Student: The target is the addiction module toxin RelE from Candidatus Woesearchaeota: MVYFTDIQPTEHYLKEHEKDVTWDKVVEIIFTTKDPRKKGNRFEIEKHGYYVLFEIKNKVLYVINAKKL

The starting nanobody, numbered sequentially, is: QVQLQESGGGLVQAGGSLRLSCTVSGRTSNTLLTGWFRQAAGKGREFVAAMNAGSGNTYHTDSVKGRFTISKDSAKNTMYLQMNSLKPEDTAVYYCAHQRALFTDSGLTFEVNWGQGTQVTVSS

Co-folded model of the target and the binder:
């Protein structure tokens, strides 16, 4: 069993997506999600009209994309 | 398997302050986020603030930034919400929440546990 305890934005999220979905909203979405969907080596959440894409590296959750649907 | 107990709620005048406490017990390995939500009468549950267990970074919804501060005392397994400059619209039941991250062969699951809630009432 692998665990992680940190959430960080990627540079791509900061450049391309933070203007559309704030970091605090991303954290809220993750906090209220039970079962993110596996997409290859990444994970995605669709919840309350939002989309979040993230990956896990070195025990850290890195947010790649966030969009309002 | 994780139990949360809130305390510190009550009645306070607008402009006043309260500090809420949340004691976390049970199985706390793999904790990702701890935090606070609130629910006003007749409304849905709303995110207030969170803390990342690893980094200690904090996050606050816009309506409470500058007024509310989340913190923790790791020796006591207790998380706090300091609420200053309270307004009548802050009136709600406040819930602490605890999220574990579980990564298995079948995928990733987040397990969220909730306290029973503590009432905060802000009078004008």
């Amino acid at each position: 069993m692998v665990y992680f305890t940190d959430i960080q934005p990627t540079e791509h999220y900061l450049k391309e997506h933070e203007k559309d979905v704030t970091w605090d909203k991303v954290v809220e979405i993750i906090f209220t999600t039970k079962d993110p969907r596996k997409k290859g080596n990444r994970f995605e959440i669709e919840k309350h009209g939002y989309y979040v894409l993230f990956e896990i590296k070195n025990k850290v959750l890195y947010v790649i994309n966030a969009k309002k649907l | 398997q994780v139990q949360l107990q809130e305390s510190g709620g009550g009645l306070v005048q607008a402009g006043g302050s309260l500090r809420l406490s949340c004691t976390v017990s049970g199985r706390t390995s793999n904790t990702l986020l701890t935090g606070w939500f609130r629910q006003a009468a007749g409304k849905g549950r709303e995110f207030v603030a969170a803390m990342n267990a690893g980094s200690g970074n904090t996050y606050h919804t816009d309506s409470v930034k500058g007024r509310f501060t989340i913190s923790k005392d790791s020796a006591k397994n207790t998380m706090y919400l300091q609420m200053n400059s309270l307004k009548p619209e802050d009136t709600a039941v406040y819930y602490c929440a605890h999220q574990r991250a579980l990564f298995t062969d079948s995928g990733l699951t987040f397990e969220v546990n909730w306290g029973q809630g503590t009432q905060v009432t802000v009078s004008s």

All structures and binding effects here are computational predictions, not laboratory measurements.

What happens with aspartate in place of the binder's Asn52, in CDR2?

Tutor: Computed binding stays about level. Asparagine hydrogen-bonds to the backbone of target Thr5, while aspartate bonds to that of Ile7 and brings a negative charge near the target's Asp6. The exchange seems to offer no net benefit, so the starting design remains the baseline.

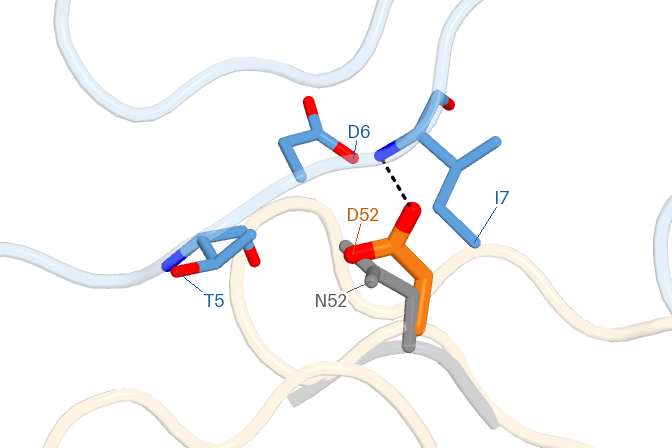
Aspartate in place of Asn52 near Thr5, Asp6 and Ile7, with the old side chain gray, the new one orange and target residues blue. These views use one predicted model apiece and draw its polar contacts as dashes; some don't hold up in repeat predictions, and the text doesn't count them.

Student: How about phenylalanine in place of Thr104 and threonine in place of Phe110, both in CDR3?

Tutor: The candidate ranks about the same and is not kept. Phe104 reaches target Met1, where threonine had no steady contact. Thr110 gives up phenylalanine's contacts with target Ile30, Lys34 and Phe54 but hydrogen-bonds to Thr33 and Asp35. Gains and losses may cancel.

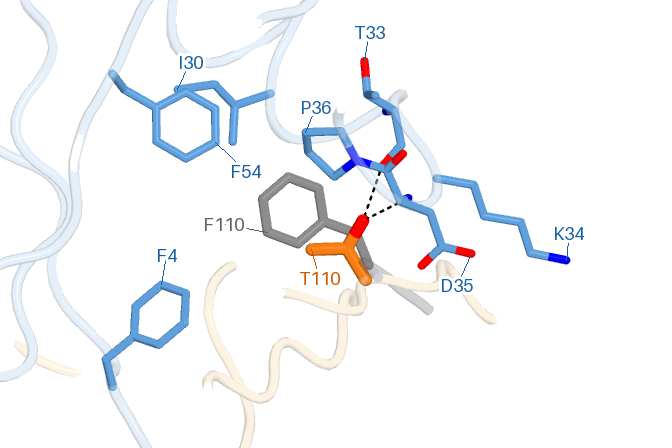
Threonine in place of Phe110, with target Ile30, Thr33, Lys34, Asp35 and Phe54.

Student: And threonine in place of Ser55, in CDR2?

Tutor: Predicted affinity is essentially unchanged. Serine only grazes target Thr5 and Asp6. Threonine, with its extra methyl group, rests against Asp6, apparently to little effect. Serine stays.

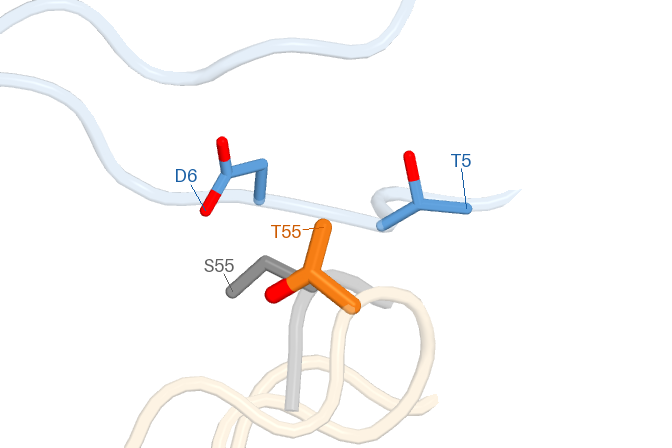
Threonine in place of Ser55, beside target Thr5 and Asp6.

Student: What does tryptophan in place of Leu33, in CDR1, do?

Tutor: Computed binding goes down sharply, so leucine remains. Both side chains touch the target's hydrophobic Ile7, Val27 and Phe31, so contacts alone don't explain the drop. The large, rigid ring may fit poorly where leucine sits comfortably.

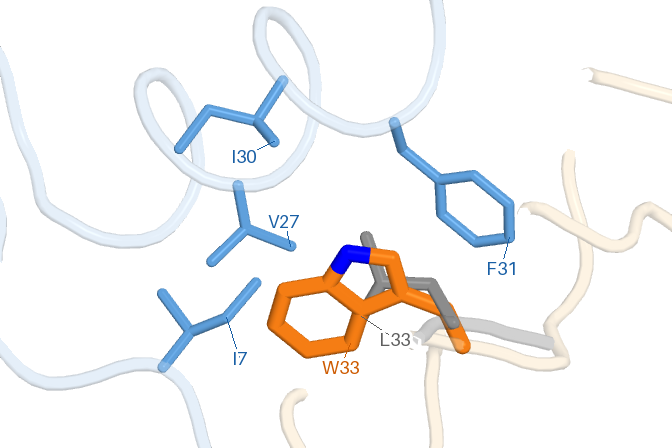
Tryptophan in place of Leu33, among target Ile7, Val27, Ile30 and Phe31.

Student: Next door, what about methionine in place of Thr34?

Tutor: It is about as good a predicted binder as the baseline, which stands. Either residue only brushes target Phe31, so the longer side chain finds nothing new to hold.

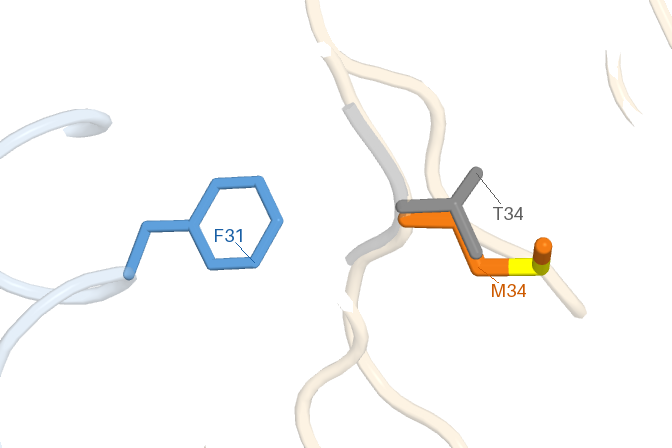
Methionine in place of Thr34, near target Phe31.

Student: Suppose we put phenylalanine in place of both Gly35 in CDR1 and Leu108 in CDR3?

Tutor: That ranks far lower and is dropped. Gly35 lies at the fringe of target Phe31, while Leu108 nestles among the target's Phe4, Pro36, Phe43, Phe54 and Ile56. The candidate cannot be placed reliably on the target. Crowding is plausible, but either ring could be responsible.

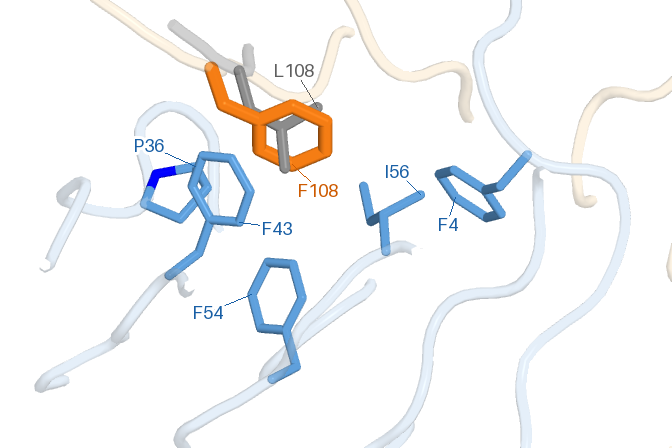
Phenylalanine in place of Leu108, with target Phe4, Pro36, Phe43, Phe54 and Ile56.

Student: What about phenylalanine in place of both Asn30 in CDR1 and Leu102 in CDR3?

Tutor: Predicted affinity increases, and this becomes the baseline. Asn30 touched target Tyr3, and Phe30 covers Met1 as well. Phe102 loses leucine's contact with Met1 and only skims Val2 and Phe4. In CDR2, the backbone hydrogen bond to target Thr5 shifts from Gly54 to Ser55. An aromatic ring plausibly suits the target's largely nonpolar N-terminus, though neither substitution can be credited alone.

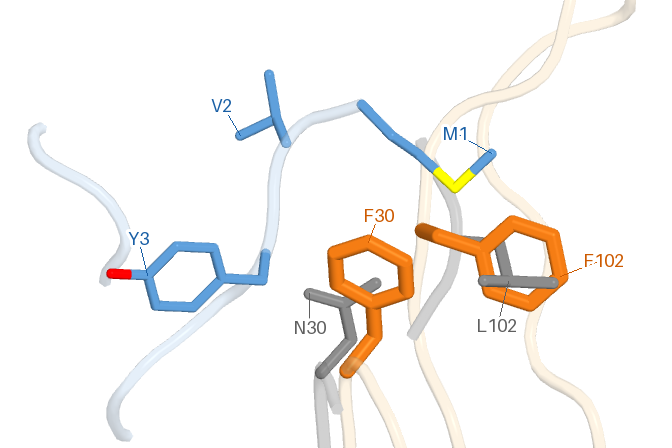
Phenylalanines in place of Asn30 and Leu102, near target Met1, Val2 and Tyr3.

Student: How does tyrosine in place of Asn52 fare, together with phenylalanine in place of Gln99 in CDR3?

Tutor: The pair makes a much poorer predicted binder and is set aside. Tyr52 adds target Ile7 to the existing Asp6 contact. Phe99 lies against target Ile30 and Phe31, but cannot make glutamine's hydrogen bond to the Ile30 backbone. Binder contacts with the target's Glu28, Phe31 and Thr32 also slip elsewhere. The lost bond, the added bulk or both may be the cause.

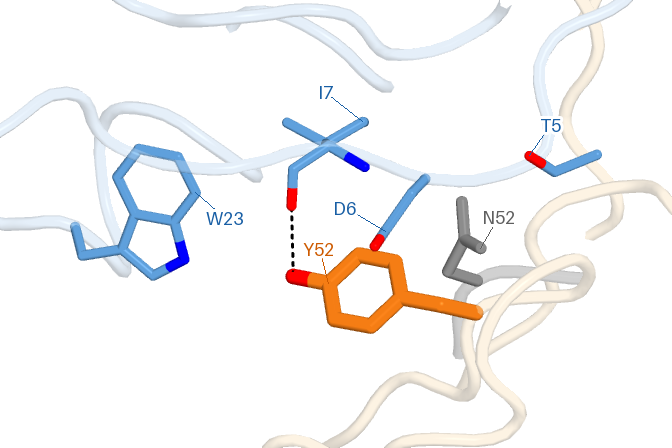
Tyrosine in place of Asn52, with target Thr5, Asp6, Ile7 and Trp23.

Student: And aspartate in place of Tyr59, in CDR2?

Tutor: Computed binding goes up, and Asp59 joins the baseline. Tyrosine leaned on target Trp23 and Val27. Aspartate keeps the Val27 contact and hydrogen-bonds to Trp23, whose ring NH is a natural partner for a carboxylate. The binder's framework Phe47 now reaches target Asp24 and Val27, and Asn52 bonds to the Ile7 backbone. These gains seem to outweigh the lost salt bridge between binder Lys65 and Asp24.

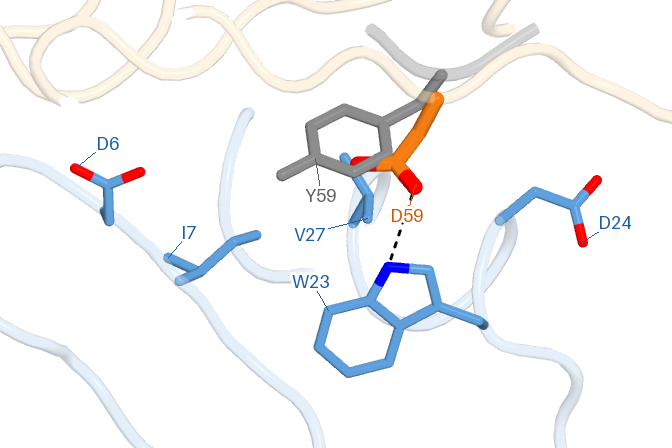
Aspartate in place of Tyr59, near target Trp23, Asp24 and Val27.

Student: What comes of aspartate in place of Asn52 with valine in place of Leu108?

Tutor: Predicted affinity decreases steeply, and neither is kept. No dependable binding arrangement emerges to compare with Asn52's bond to target Ile7 or Leu108's hydrophobic contacts. Asp52 was tolerated in the starting design, which casts suspicion on valine being too short for its pocket, although the baseline has since changed.

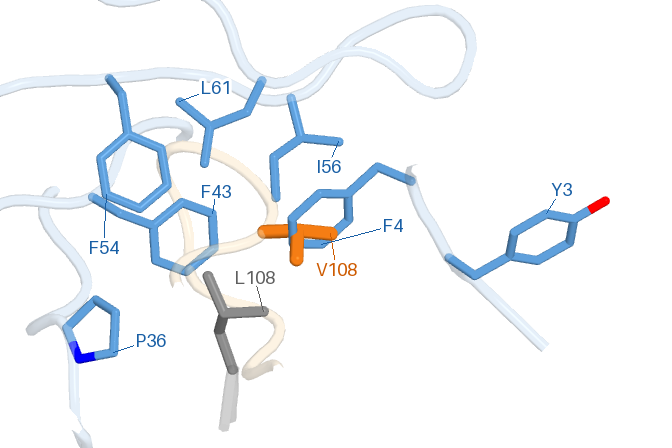
Valine in place of Leu108, laid onto the earlier design's pose beside target Phe4, Pro36, Phe43, Phe54 and Ile56.

Student: What about isoleucine in place of Thr31 in CDR1, plus glutamate in place of Leu108?

Tutor: This candidate ranks well below the baseline, which holds. Position 31 only grazes target Phe4 and Thr5 either way. Glu108 abandons leucine's contacts with target Phe4, Phe43, Phe54 and Ile56, and scarcely reaches Pro36. Burying a charge among such side chains is costly, so glutamate is the likelier cause.

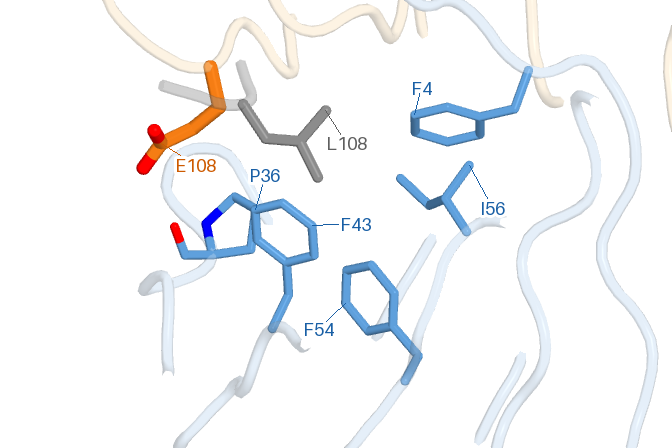
Glutamate in place of Leu108, with target Phe4, Pro36, Phe43, Phe54 and Ile56.

Student: And leucine in place of Phe103, in CDR3?

Tutor: That is a better predicted binder and is carried forward. Phenylalanine touched target Val2, Phe43 and Ile56. Leucine lets go of Ile56 but keeps the others and adds a backbone-to-backbone hydrogen bond with Val2. Its neighbors Phe102 and Thr104 now meet target Met1. The smaller side chain may let the loop settle closer to the target's N-terminus.

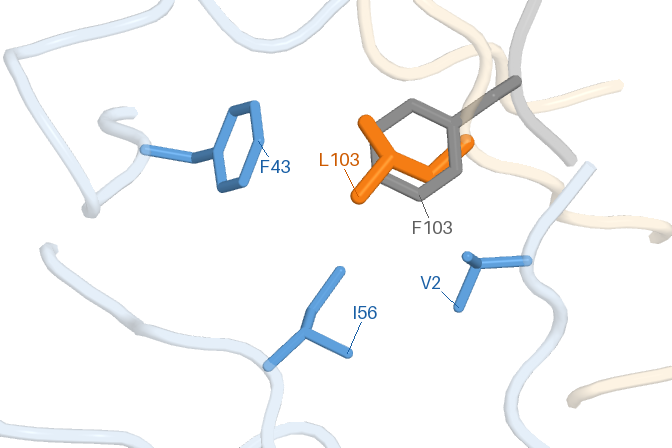
Leucine in place of Phe103, near target Val2, Phe43 and Ile56.

Student: What happens with valine in place of Ala97, at the base of CDR3?

Tutor: Computed binding goes down, so alanine stays. Both touch target Phe31, but the binder's Trp114 loses target Thr32 and Gly54 loses a hydrogen bond to target Asp6. Perhaps the branched side chain nudges the partners out of alignment.

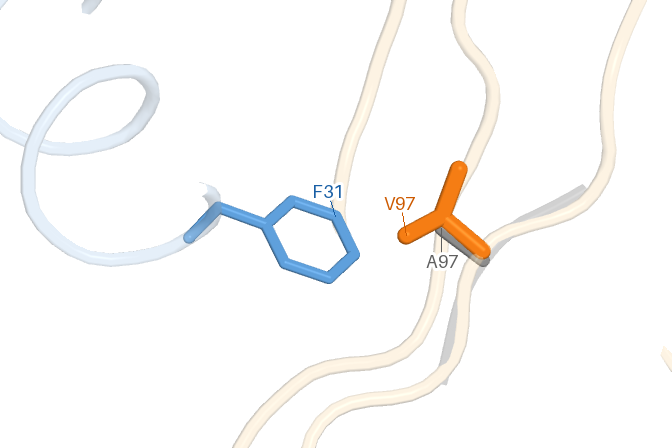
Valine in place of Ala97, against target Phe31.

Student: How about glutamine in place of Ser55 with isoleucine in place of Phe110?

Tutor: It ranks lower and is not adopted. In this baseline, Ser55 hydrogen-bonds to target Asp6 through both backbone and side chain, and glutamine keeps only the backbone bond. Ile110 still touches target Thr33, Lys34 and Pro36, but loses phenylalanine's reach to Phe4 and Ile30 and its backbone bond with Lys34. Either loss could matter.

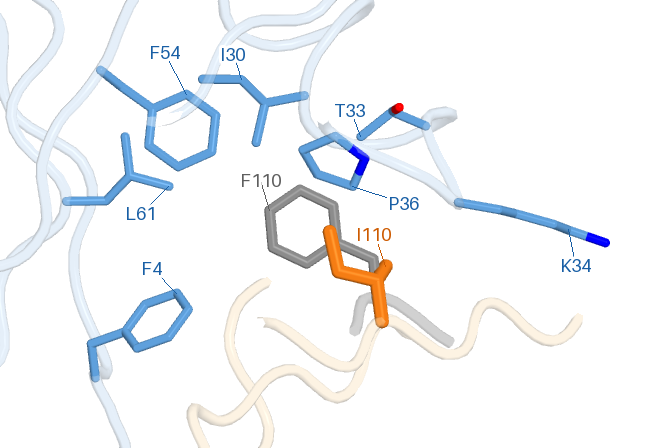
Isoleucine in place of Phe110, with target Phe4, Ile30, Thr33, Lys34 and Pro36.

Student: And isoleucine in place of both Leu33 and Thr104?

Tutor: Predicted affinity decreases greatly, leaving the baseline as it is. Position 33 still meets target Ile7 and Phe31, and position 104 still meets Met1, so their own contacts don't explain it. Elsewhere, binder Leu32 loses target Phe4 and Ala53 loses its backbone bond with target Thr5. Isoleucine's branching close to the backbone might distort either loop.

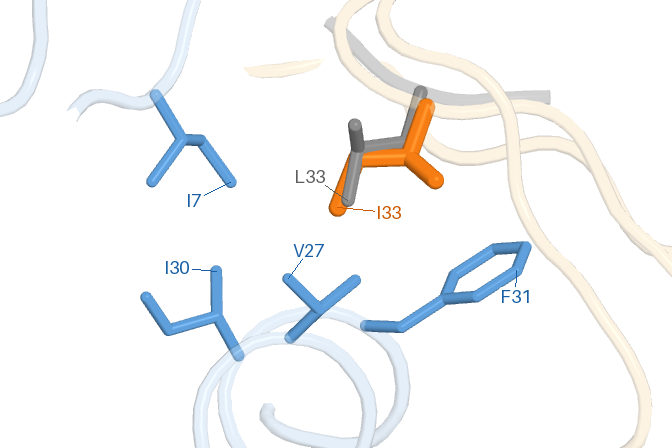
Isoleucine in place of Leu33, among target Ile7, Val27, Ile30 and Phe31.

Student: What does tyrosine in place of Phe110 do?

Tutor: It gives a poorer predicted binder, so phenylalanine remains. Tyrosine still touches target Phe4, Thr33, Lys34 and Pro36, but the Ile30 contact and the backbone bond with Lys34 disappear. Its hydroxyl may be hard to accommodate toward the hydrophobic Ile30, shifting the ring.

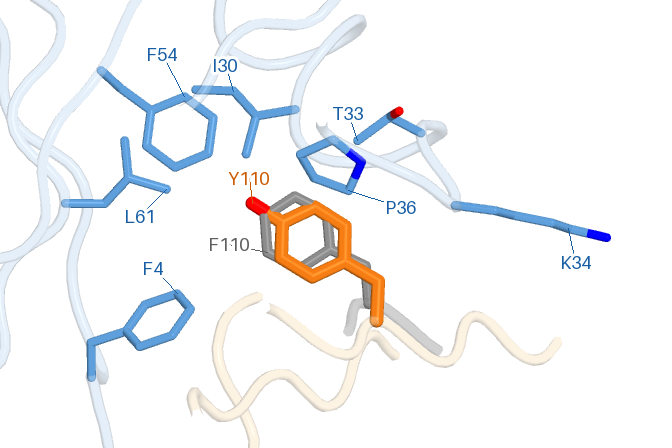
Tyrosine in place of Phe110, with target Phe4, Ile30, Thr33, Lys34 and Pro36.

Student: What about threonine in place of Ser55 on the present baseline?

Tutor: Computed binding goes down a long way, and serine is retained. Threonine touches target Asp6 without making serine's hydrogen bonds, and the binder's Ala53 and Gly54 lose bonds to target Thr5 and Asp6, respectively. The same substitution was neutral when serine hardly reached the target. Now that the loop is closely engaged, there seems to be no room for the methyl group.

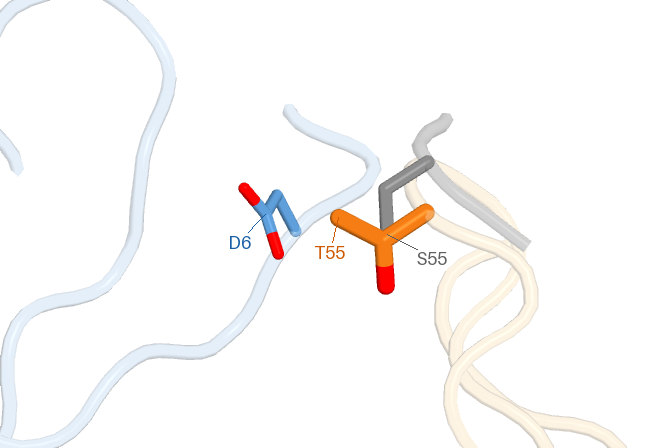
Threonine in place of Ser55, beside target Asp6.

Student: And alanine in place of the neighboring Gly54?

Tutor: The candidate ranks much lower and is discarded. Alanine keeps the backbone bond with target Thr5 and touches Thr5 and Asp6, but glycine's bond to Asp6 goes, as does binder Ala53's bond with Thr5. Glycine can adopt backbone angles that other residues resist, which this loop may need.

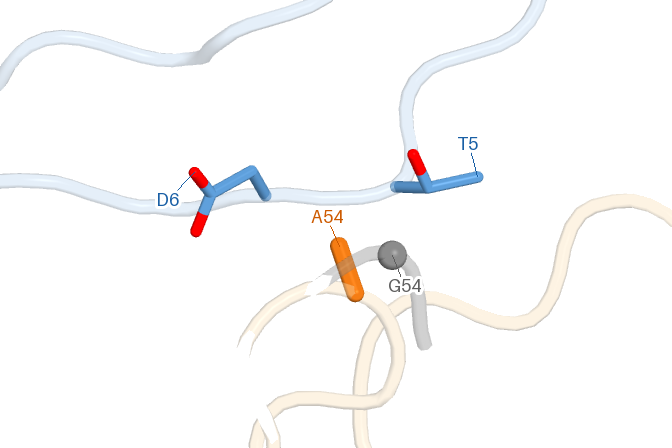
Alanine in place of Gly54, beside target Thr5 and Asp6.

Student: What about phenylalanine in place of Ala97?

Tutor: Predicted affinity decreases drastically, and alanine stays. Alanine sits against target Phe31, whereas with the ring no trustworthy complex is predicted. Together with the valine result, this suggests space for only a small side chain.

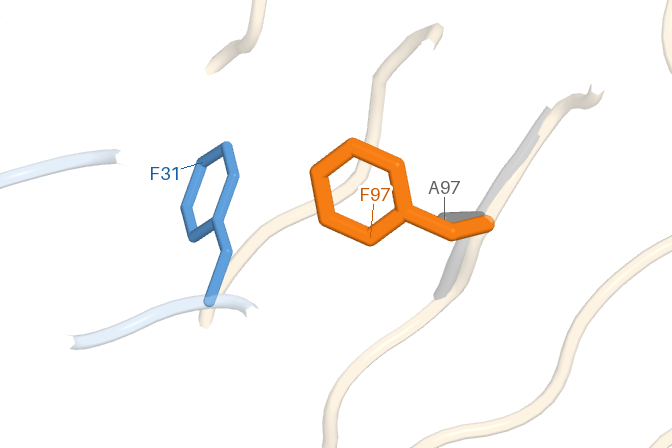
Phenylalanine in place of Ala97, with target Phe31.

Student: Which design comes out best overall?

Tutor: The one carrying Phe30, Asp59, Phe102 and Leu103. It ranks far higher than the start, and its interface is predicted with confidence.

Its sequence is: QVQLQESGGGLVQAGGSLRLSCTVSGRTSFTLLTGWFRQAAGKGREFVAAMNAGSGNTDHTDSVKGRFTISKDSAKNTMYLQMNSLKPEDTAVYYCAHQRAFLTDSGLTFEVNWGQGTQVTVSS

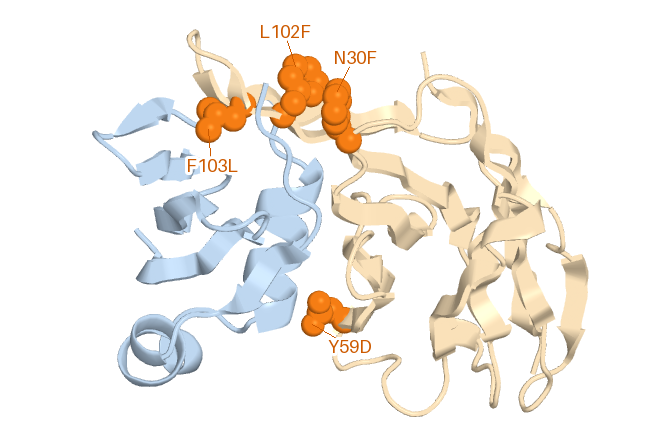
The whole final complex, with the target pale blue, the binder pale orange and side chains that differ from the start as orange spheres.

Student: So what does this target want from a binder?

Tutor: The predictions favor well-sized hydrophobic side chains alongside precise hydrogen bonds. In CDR3, Leu108 fills the pocket of target Phe4, Pro36, Phe43, Phe54 and Ile56. Every candidate replacing it fared far worse, though each carried another substitution too. At 110, phenylalanine is preferred over tyrosine, while threonine was tolerated alongside Phe104. The target's N-terminus suits leucine at 103 and the pair of phenylalanines at 30 and 102.

Around target Phe31, the predictions favor the binder's Leu33 and small Ala97, with Gln99 bonding to the target's Ile30 backbone. In CDR2, they favor compact Gly54 and Ser55 against target Thr5 and Asp6, and aspartate at 59 to accept a hydrogen bond from target Trp23.

They argue against extra bulk at binder positions 33 and 97, a charge at 108, and even an added methyl at 54 or 55 once that loop is hydrogen-bonded to the target's Asp6.